The target is a HigA family addiction module antitoxin from Acetobacteraceae, and the starting design is a 65-residue minibinder with three helices. All structures and binding outcomes here come from computational prediction, not measurement.

Target sequence: MAISRRNMAVALDESEPDVRLLNVHPGEVLGEEFMKPLGLSARGLAREIDVPPNRITEILNGERDVSARTVILLGERLGTSPEFWMNLQVAYDLEEARAAMRRVA

Starting design: MESIIQKAMRLLTEFIRSKDQEYKEKILKKIEKYLEIVEEYEGKDHPEYQFLKEILDFLEKRYKQ

A model of the two together, with the target as the first chain:
């Protein structure tokens, strides 16, 4: 690596307007940005990726995390990387934890 | 300190929830700026660049709709 990651981090911070994260469960992205435009129901998607229908509905309702296996299957069907879904899950989990820690004052 | 991945996820969620097309355009331009910076420091083959490119492509499709 020819250039320091510290220098890159500084450049990124200098260019960033402060945009606050609104906590978005991966299920909201799945439902609103993929399933609705594609006309996919929870049962339809579950059938296509060979998972139980209740797994899809629980993810859509924000009641279930996306697992590594599920994100691979979603990526293959929906044309995303698995990292797309995993990074959404990580961002959701971190903000949930931070919010919970703020309430324990 | 937020990673570039965390920064990208924040911009994605703001884009998805916004109904303001001007704000959405500002988000797209911000991600393009991130791509320029990451390319300069890490190169186009780096996973961070590739992920930012995926995010930009995803959002551009939604912006044009």
């Amino acid at each position: 690596m020819a250039i320091s990651r510290r220098n890159m981090a500084v450049a990124l911070d200098e260019s960033e307007p402060d945009v606050r994260l609104l906590n978005v469960h991966p299920g909201e992205v799945l439902g609103e940005e993929f399933m609705k435009p594609l006309g996919l129901s929870a049962r339809g998607l579950a059938r296509e990726i060979d998972v139980p229908p209740n797994r899809i509905t629980e993810i859509l309702n924000g009641e279930r995390d996306v697992s590594a296996r599920t994100v691979i299957l979603l990526g293959e069907r929906l044309g995303t990387s698995p990292e797309f879904w995993m990074n959404l899950q990580v961002a959701y989990d971190l903000e949930e934890a931070r919010a919970a820690m703020r309430r324990v004052a | 300190m937020e990673s570039i991945i965390q920064k990208a996820m924040r911009l994605l969620t703001e884009f998805i929830r916004s109904k303001d097309q001007e704000y959405k355009e500002k988000i797209l331009k911000k991600i393009e700026k991130y791509l320029e910076i990451v390319e300069e420091y890490e190169g186009k083959d780096h996973p961070e660049y590739q992920f930012l490119k995926e995010i930009l492509d995803f959002l551009e499709k939604r912006y044009k709709q």

On binder helix 1, Met9 rests against target Asn87, Leu88 and Ala91, Ile16 meets target Val29 and Glu33, and Arg17 pairs with target Glu28. Helix 2 lies along the target's N-terminal stretch. On helix 3, Phe51, Ile55 and Phe58 gather around target Phe84, while Glu54 hydrogen-bonds to target Ser81.

Each variant is made from the template, the best design so far, and compared with it. Mutations are always in the binder.

## Positions 18, 23 and 54

Problem: How do serine 18 to alanine, tyrosine 23 to glutamate and glutamate 54 to aspartate affect predicted affinity?

Solution: Predicted affinity decreases, and the template stays. Glu54 hydrogen-bonds to target Ser81 and leans on target Phe84, whereas the shorter Asp54 only grazes target Asn87 in a shifted pose. Positions 18 and 23 have little or no target contact, so lost reach at 54 is a plausible cause.

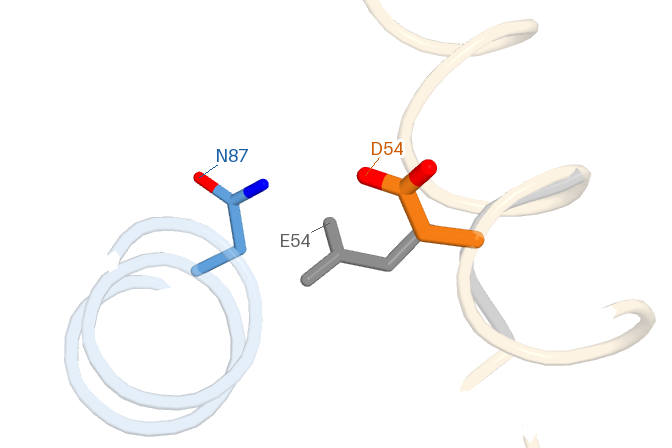
Glutamate 54 to aspartate near target Asn87, with the old side chain gray, the new one orange and the target blue. These views use one predicted model apiece and draw its polar contacts as dashes; the text goes by what most predictions agree on, which may be fewer bonds.

## Positions 9 and 41

Problem: Is the variant with methionine 9 to phenylalanine and tyrosine 41 to arginine predicted to bind more tightly than the template?

Solution: No; predicted binding is far weaker, and both mutations are dropped. In the template, Met9 fits against target Asn87, Leu88 and Ala91, and Tyr41 against target Asn7 and Met8. The variant cannot be placed reliably, so crowding by a rigid ring at 9 remains a guess.

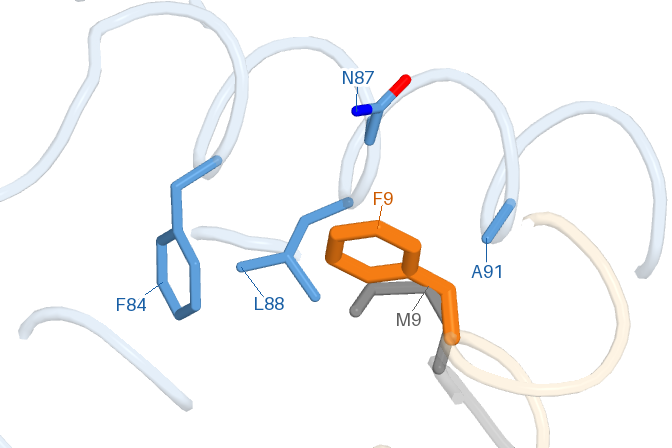
Methionine 9 to phenylalanine, with target Asn87, Leu88 and Ala91.

## Positions 58, 61 and 63

Problem: Do phenylalanine 58 to leucine, lysine 61 to arginine and tyrosine 63 to alanine improve modelled binding?

Solution: Yes, modelled binding improves, and all three enter the template. Leu58 keeps the old ring's contacts with target Glu33 and Phe34 but leaves target Phe84. Arg61 now brushes target Phe34, and position 63 stays unengaged. Elsewhere, binder Thr13 gains a hydrogen bond to the backbone of target Val24, and binder Ile16 reaches target Glu28 and Glu32. No single mutation can take the credit.

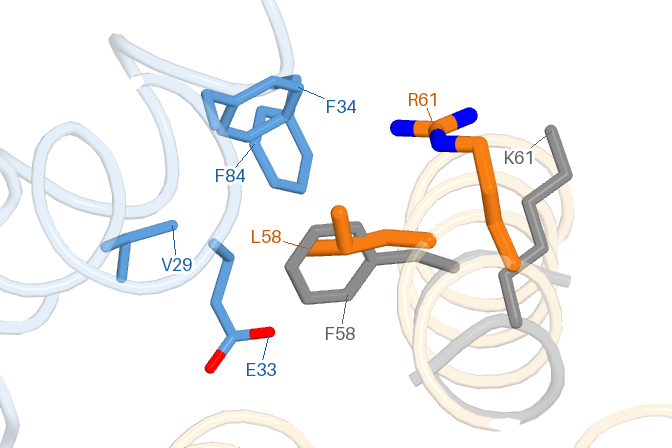
Phenylalanine 58 to leucine and lysine 61 to arginine, with target Glu33, Phe34 and Phe84.

## Positions 13 and 48

Problem: Do threonine 13 to valine and glutamate 48 to aspartate make the computed association less stable?

Solution: Yes, the computed association becomes much less stable, so neither is kept. Val13 lies against target Leu22 and Val24 but lacks the hydroxyl for threonine's hydrogen bond. Asp48 loses a faint contact with target Arg5. The hydroxyl may matter, though its effect is not isolated.

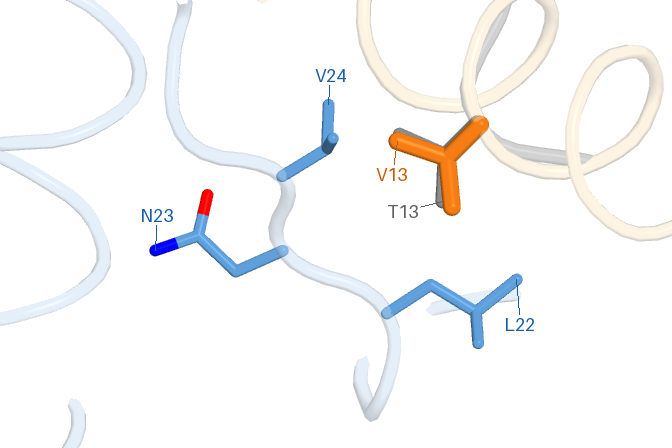
Threonine 13 to valine, with target Leu22, Asn23 and Val24.

## Positions 10 and 54

Problem: Is arginine 10 to tyrosine with glutamate 54 to aspartate an upgrade?

Solution: No, it is a large predicted downgrade, and the template stands. Tyr10 still meets target Val19 but gives up arginine's salt bridge to target Glu16. Asp54 still hydrogen-bonds to target Ser81, but no longer to its backbone. Either loss could contribute.

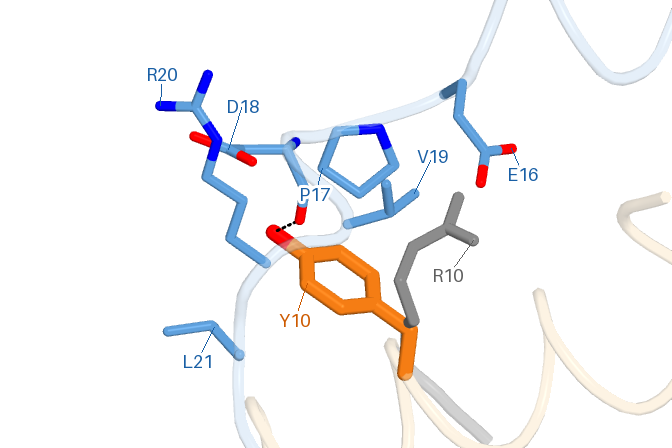
Arginine 10 to tyrosine, with target Glu16 and Val19.

## Position 38

Problem: Is the valine 38 to alanine variant worth pursuing for binding?

Solution: Yes, it is predicted to bind better and becomes the template. Val38, on helix 2, only skims target Met8, and the smaller alanine has no lasting target contact. The contacts do not explain the gain.

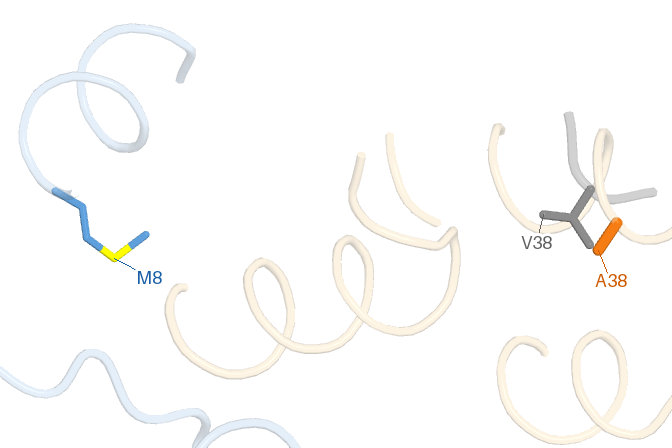
Valine 38 to alanine, with target Met8.

## Positions 12 and 13

Problem: What effect do leucine 12 to isoleucine and threonine 13 to alanine have on predicted affinity?

Solution: Predicted affinity decreases sharply, and both are discarded. Ile12 adds a light touch on target Val29 to that on Leu88, while Ala13 meets target Leu22 as well as Val24. Lost contacts therefore do not account for the drop, although this is another setback involving Thr13.

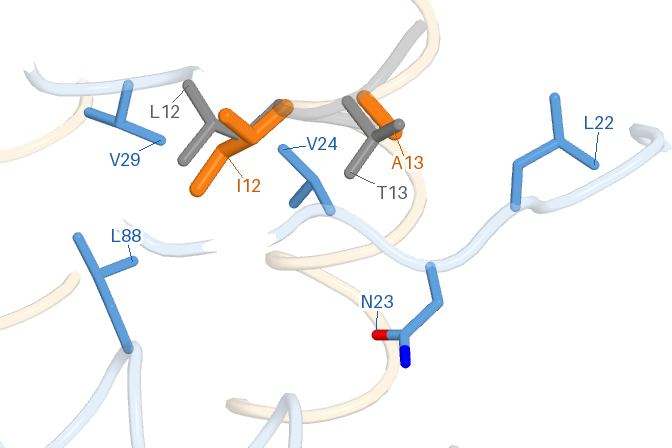
Leucine 12 to isoleucine and threonine 13 to alanine, with target Leu22, Val24, Val29 and Leu88.

## Positions 10 and 13

Problem: With arginine 10 to tyrosine and threonine 13 to tyrosine, is the binder expected to bind more tightly?

Solution: No; expected binding is far weaker, and the template is unchanged. Arg10 now only grazes target Leu21, whereas Tyr10 contacts target Val19 and Leu22 and hydrogen-bonds to target Glu95. Tyr13 adds target Leu22 to Val24. Despite these extra contacts, bulky rings a helical turn apart may fit poorly against this target loop.

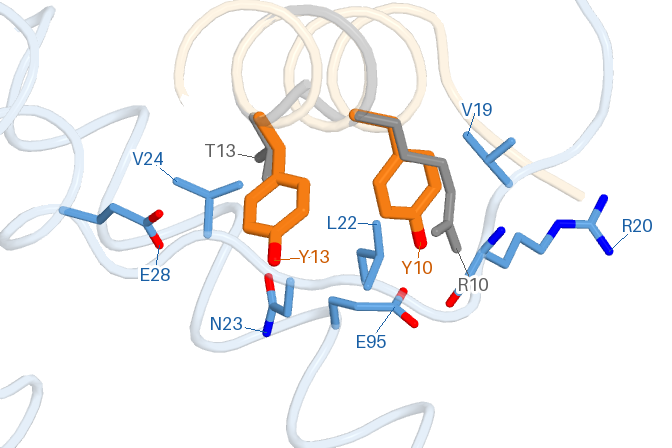
Arginine 10 to tyrosine and threonine 13 to tyrosine, with target Val19, Leu22, Val24 and Glu95.

## Positions 10 and 14

Problem: Compared with the template, do arginine 10 to valine and glutamate 14 to leucine improve predicted binding?

Solution: Yes, predicted binding improves, and both are carried forward. The charged originals make little or no target contact. In a shifted pose, Val10 settles on target Val19 and Leu14 on target Leu22. Moderately sized nonpolar side chains probably suit this hydrophobic part of the loop.

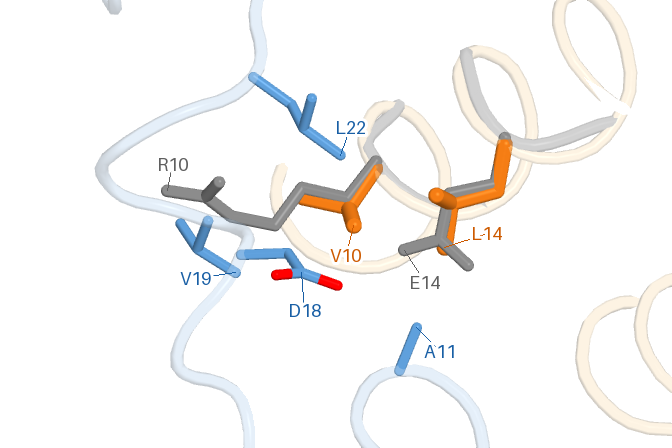
Arginine 10 to valine and glutamate 14 to leucine, with target Val19 and Leu22.

## Position 42

Problem: Does glutamate 42 to valine make the modelled association less stable?

Solution: Yes, the modelled association becomes less stable, so Glu42 stays. Neither side chain holds a target contact from this helix 2 position. However, the pose moves, binder Arg62 trades its salt bridge with target Glu33 for a backbone hydrogen bond, and binder Glu2 leaves target Val19. The cost appears indirect.

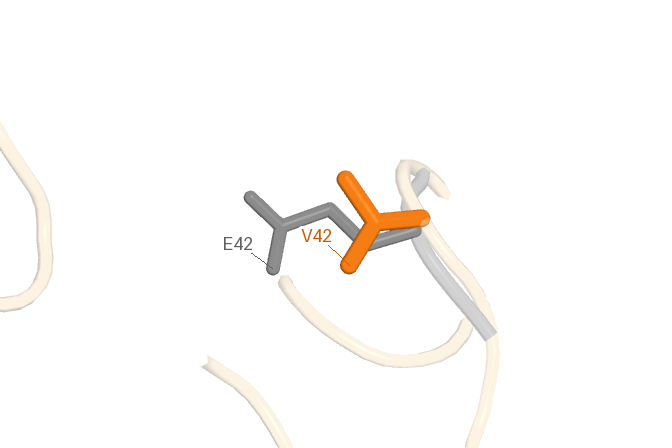
Glutamate 42 to valine, with no target residue near enough to show.

## Positions 14, 16 and 51

Problem: Is combining leucine 14 to asparagine, isoleucine 16 to lysine and phenylalanine 51 to lysine an upgrade?

Solution: No, it is a steep predicted downgrade and is set aside. The binder docks differently, with Asn14 bonding to the backbone of target Leu22 and Lys16 forming a salt bridge with target Glu33. Gone are Ile16's contacts with target Glu28, Val29 and Glu32, and Phe51's with target Phe84, Asn87 and Leu88. The new polar links seem a poor exchange for that packing.

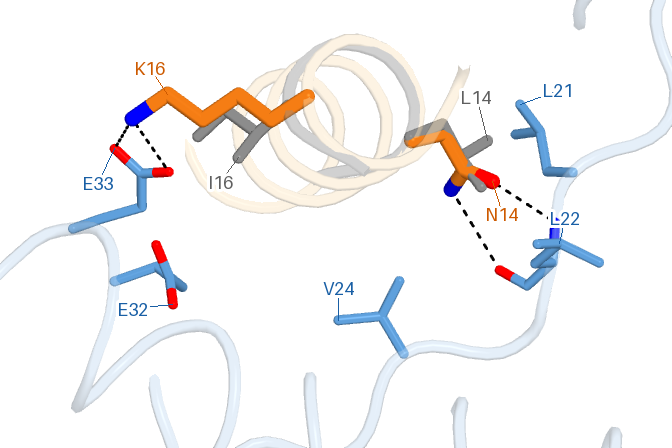
Leucine 14 to asparagine and isoleucine 16 to lysine, with target Leu22 and Glu33.

## Positions 14, 17 and 65

Problem: Is the variant with leucine 14 to arginine, arginine 17 to histidine and glutamine 65 to tyrosine worth pursuing?

Solution: No, it is predicted to bind much worse, and the template holds. Arg14 merely brushes target Asp18 and Leu22, giving up leucine's firmer contact. His17, usually neutral, hydrogen-bonds to target Glu28 in place of a salt bridge. Tyr65 loses a slight touch on target Pro37. The helix 1 mutations are the likelier causes.

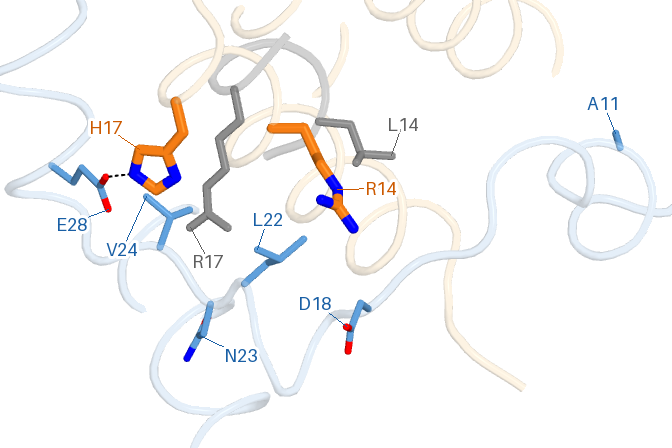
Leucine 14 to arginine and arginine 17 to histidine, with target Asp18, Leu22 and Glu28.

## Position 58

Problem: How does leucine 58 to valine affect computed affinity?

Solution: Computed affinity decreases, so Leu58 remains. As the pose shifts, valine keeps target Phe34 and gains target Phe84 but loses target Glu33. Its shorter reach, or its weaker preference for a helix, may be responsible.

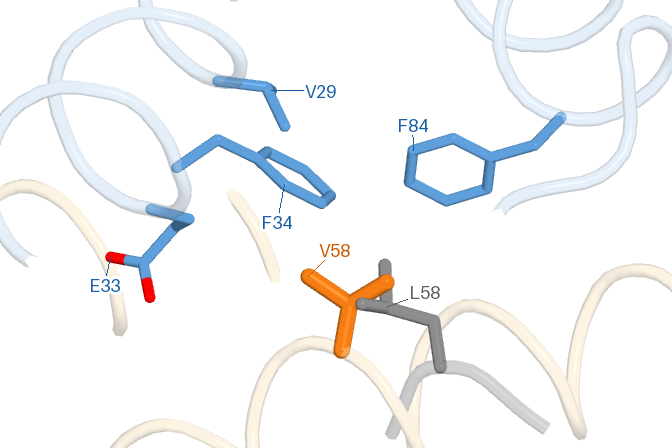
Leucine 58 to valine, with target Glu33, Phe34 and Phe84.

## Positions 6, 9 and 55

Problem: Do glutamine 6 to glutamate, methionine 9 to glycine and isoleucine 55 to aspartate give tighter predicted binding?

Solution: No; predicted binding is far weaker, and none is adopted. In the template, Gln6 meets target Arg98, Met9 covers target Leu88 and Ala91, and Ile55 skims target Phe84. No dependable arrangement emerges for the variant. Glycine removes a side chain and can loosen a helix, while aspartate puts charge beside an aromatic surface, so either could hurt.

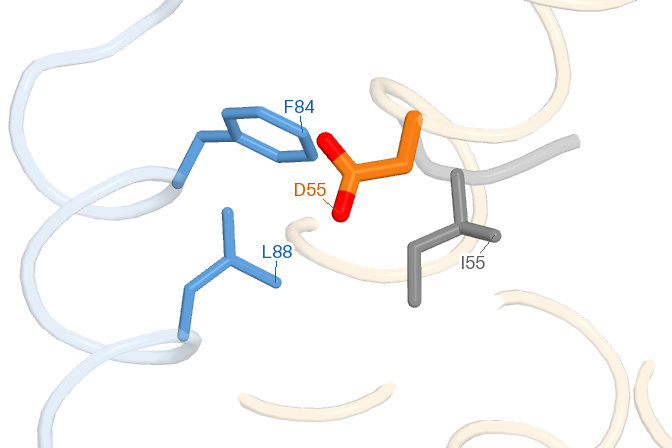
Isoleucine 55 to aspartate, overlaid on the template's pose, with target Phe84 and Leu88.

## Position 54

Problem: Does the glutamate 54 to asparagine version have improved modelled binding?

Solution: No, modelled binding declines greatly, and Glu54 is retained. Glutamate hydrogen-bonds to both the side chain and backbone of target Ser81, while the variant's placement is uncertain. Asparagine is shorter and uncharged. Since the aspartate variants also fare poorly, reach probably matters, perhaps along with charge.

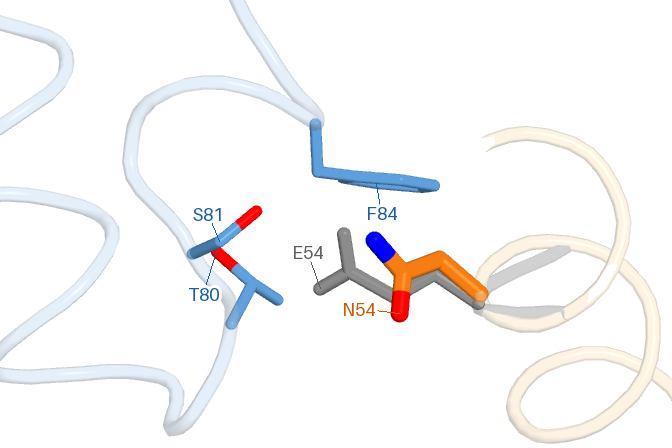
Glutamate 54 to asparagine, overlaid on the template's pose, with target Thr80, Ser81 and Phe84.

## Positions 9, 54 and 65

Problem: Do methionine 9 to tyrosine, glutamate 54 to methionine and glutamine 65 to valine make the predicted association less stable?

Solution: Yes, the predicted association is far less stable, and all three are dropped. The variant has no trustworthy pose to inspect. Methionine cannot reproduce Glu54's hydrogen bonds to target Ser81, and tyrosine may not fit Met9's place on target Leu88 and Ala91. Gln65 has only a marginal contact to lose.

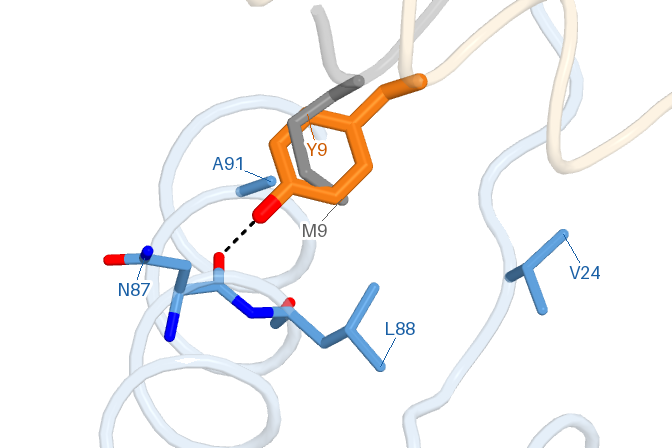
Methionine 9 to tyrosine, with target Asn87, Leu88 and Ala91.

## Positions 9 and 51

Problem: Is methionine 9 to leucine with phenylalanine 51 to tyrosine an upgrade?

Solution: No, it is a major predicted downgrade, and the template stays. Leu9 keeps target Leu88 but misses target Ala91. Tyr51 gains target Glu83 and a hydrogen bond to the backbone of target Phe84, yet leaves target Leu88. Even these conservative mutations seem to thin the nonpolar packing on this target helix.

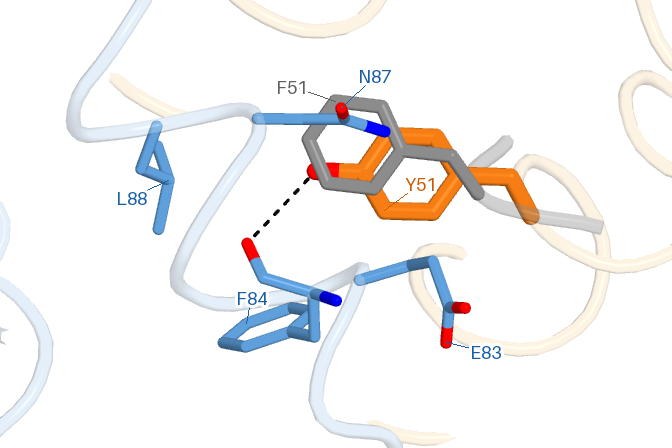
Phenylalanine 51 to tyrosine, with target Glu83, Phe84, Asn87 and Leu88.

## Positions 14 and 23

Problem: Is the variant with leucine 14 to phenylalanine and tyrosine 23 to phenylalanine worth pursuing?

Solution: Not for binding, which is predicted to be about the same, so the template is kept. Phe14 retains target Leu22 and adds target Ile3, Asn7 and Ala11. Position 23, previously unengaged, meets target Met8 and Leu12. Wider contact with the target's N-terminal stretch brings no clear benefit.

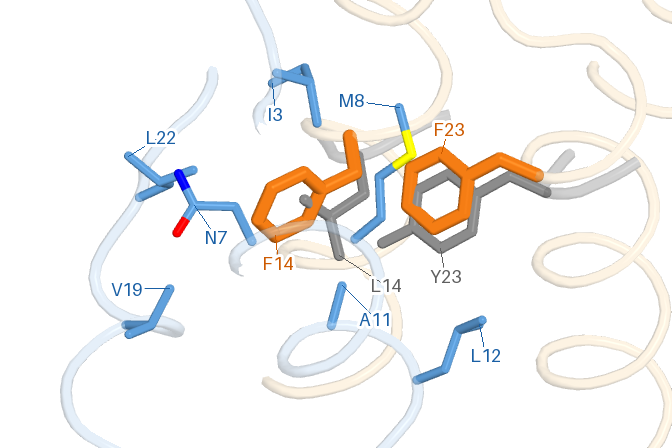
Leucine 14 to phenylalanine and tyrosine 23 to phenylalanine, with target Ile3, Met8, Leu12 and Leu22.

## The resulting design

The best design carries arginine 10 to valine, glutamate 14 to leucine, valine 38 to alanine, phenylalanine 58 to leucine, lysine 61 to arginine and tyrosine 63 to alanine. It is predicted to bind far better than the starting design, through a confidently modelled interface.

Final design: MESIIQKAMVLLTLFIRSKDQEYKEKILKKIEKYLEIAEEYEGKDHPEYQFLKEILDLLERRAKQ

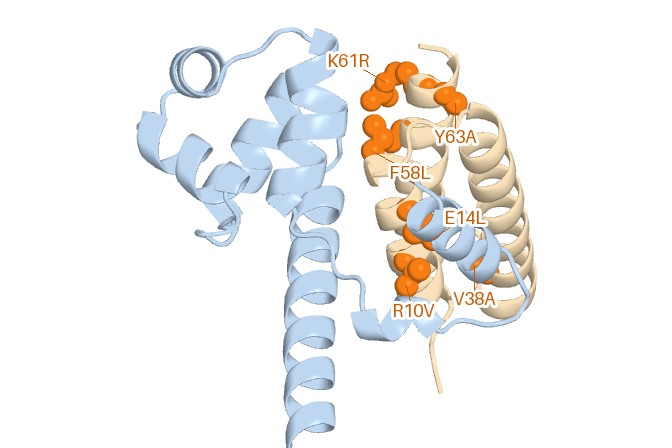
The final complex, with the target pale blue, the binder pale orange and the side chains that differ from the start as orange spheres.

## What the target wants

The predictions favor an interface carried by binder helices 1 and 3. On helix 1, they favor flexible methionine at 9 against target Leu88 and Ala91, and nonpolar side chains at 10 and 14 against target Val19 and Leu22. They also support threonine at 13 beside target Val24, isoleucine at 16 against target Val29 and its neighboring glutamates, and arginine at 17 to pair with target Glu28.

On helix 3, single mutations support glutamate at 54 for hydrogen bonding to target Ser81, and leucine over valine at 58 against target Glu33 and Phe34. Binder Phe51 supplies a nonpolar ring for target Phe84 and Leu88, and binder Arg62 a positive charge for target Glu33.

The predictions disfavor aromatic rings at 9, 10 and 13, shorter side chains at 54, and charges in place of nonpolar packing, though much of this evidence comes from combined mutations. Extra contacts alone do not ensure better predicted binding, and positions with little target contact, such as binder 38 and 42, can still change the outcome.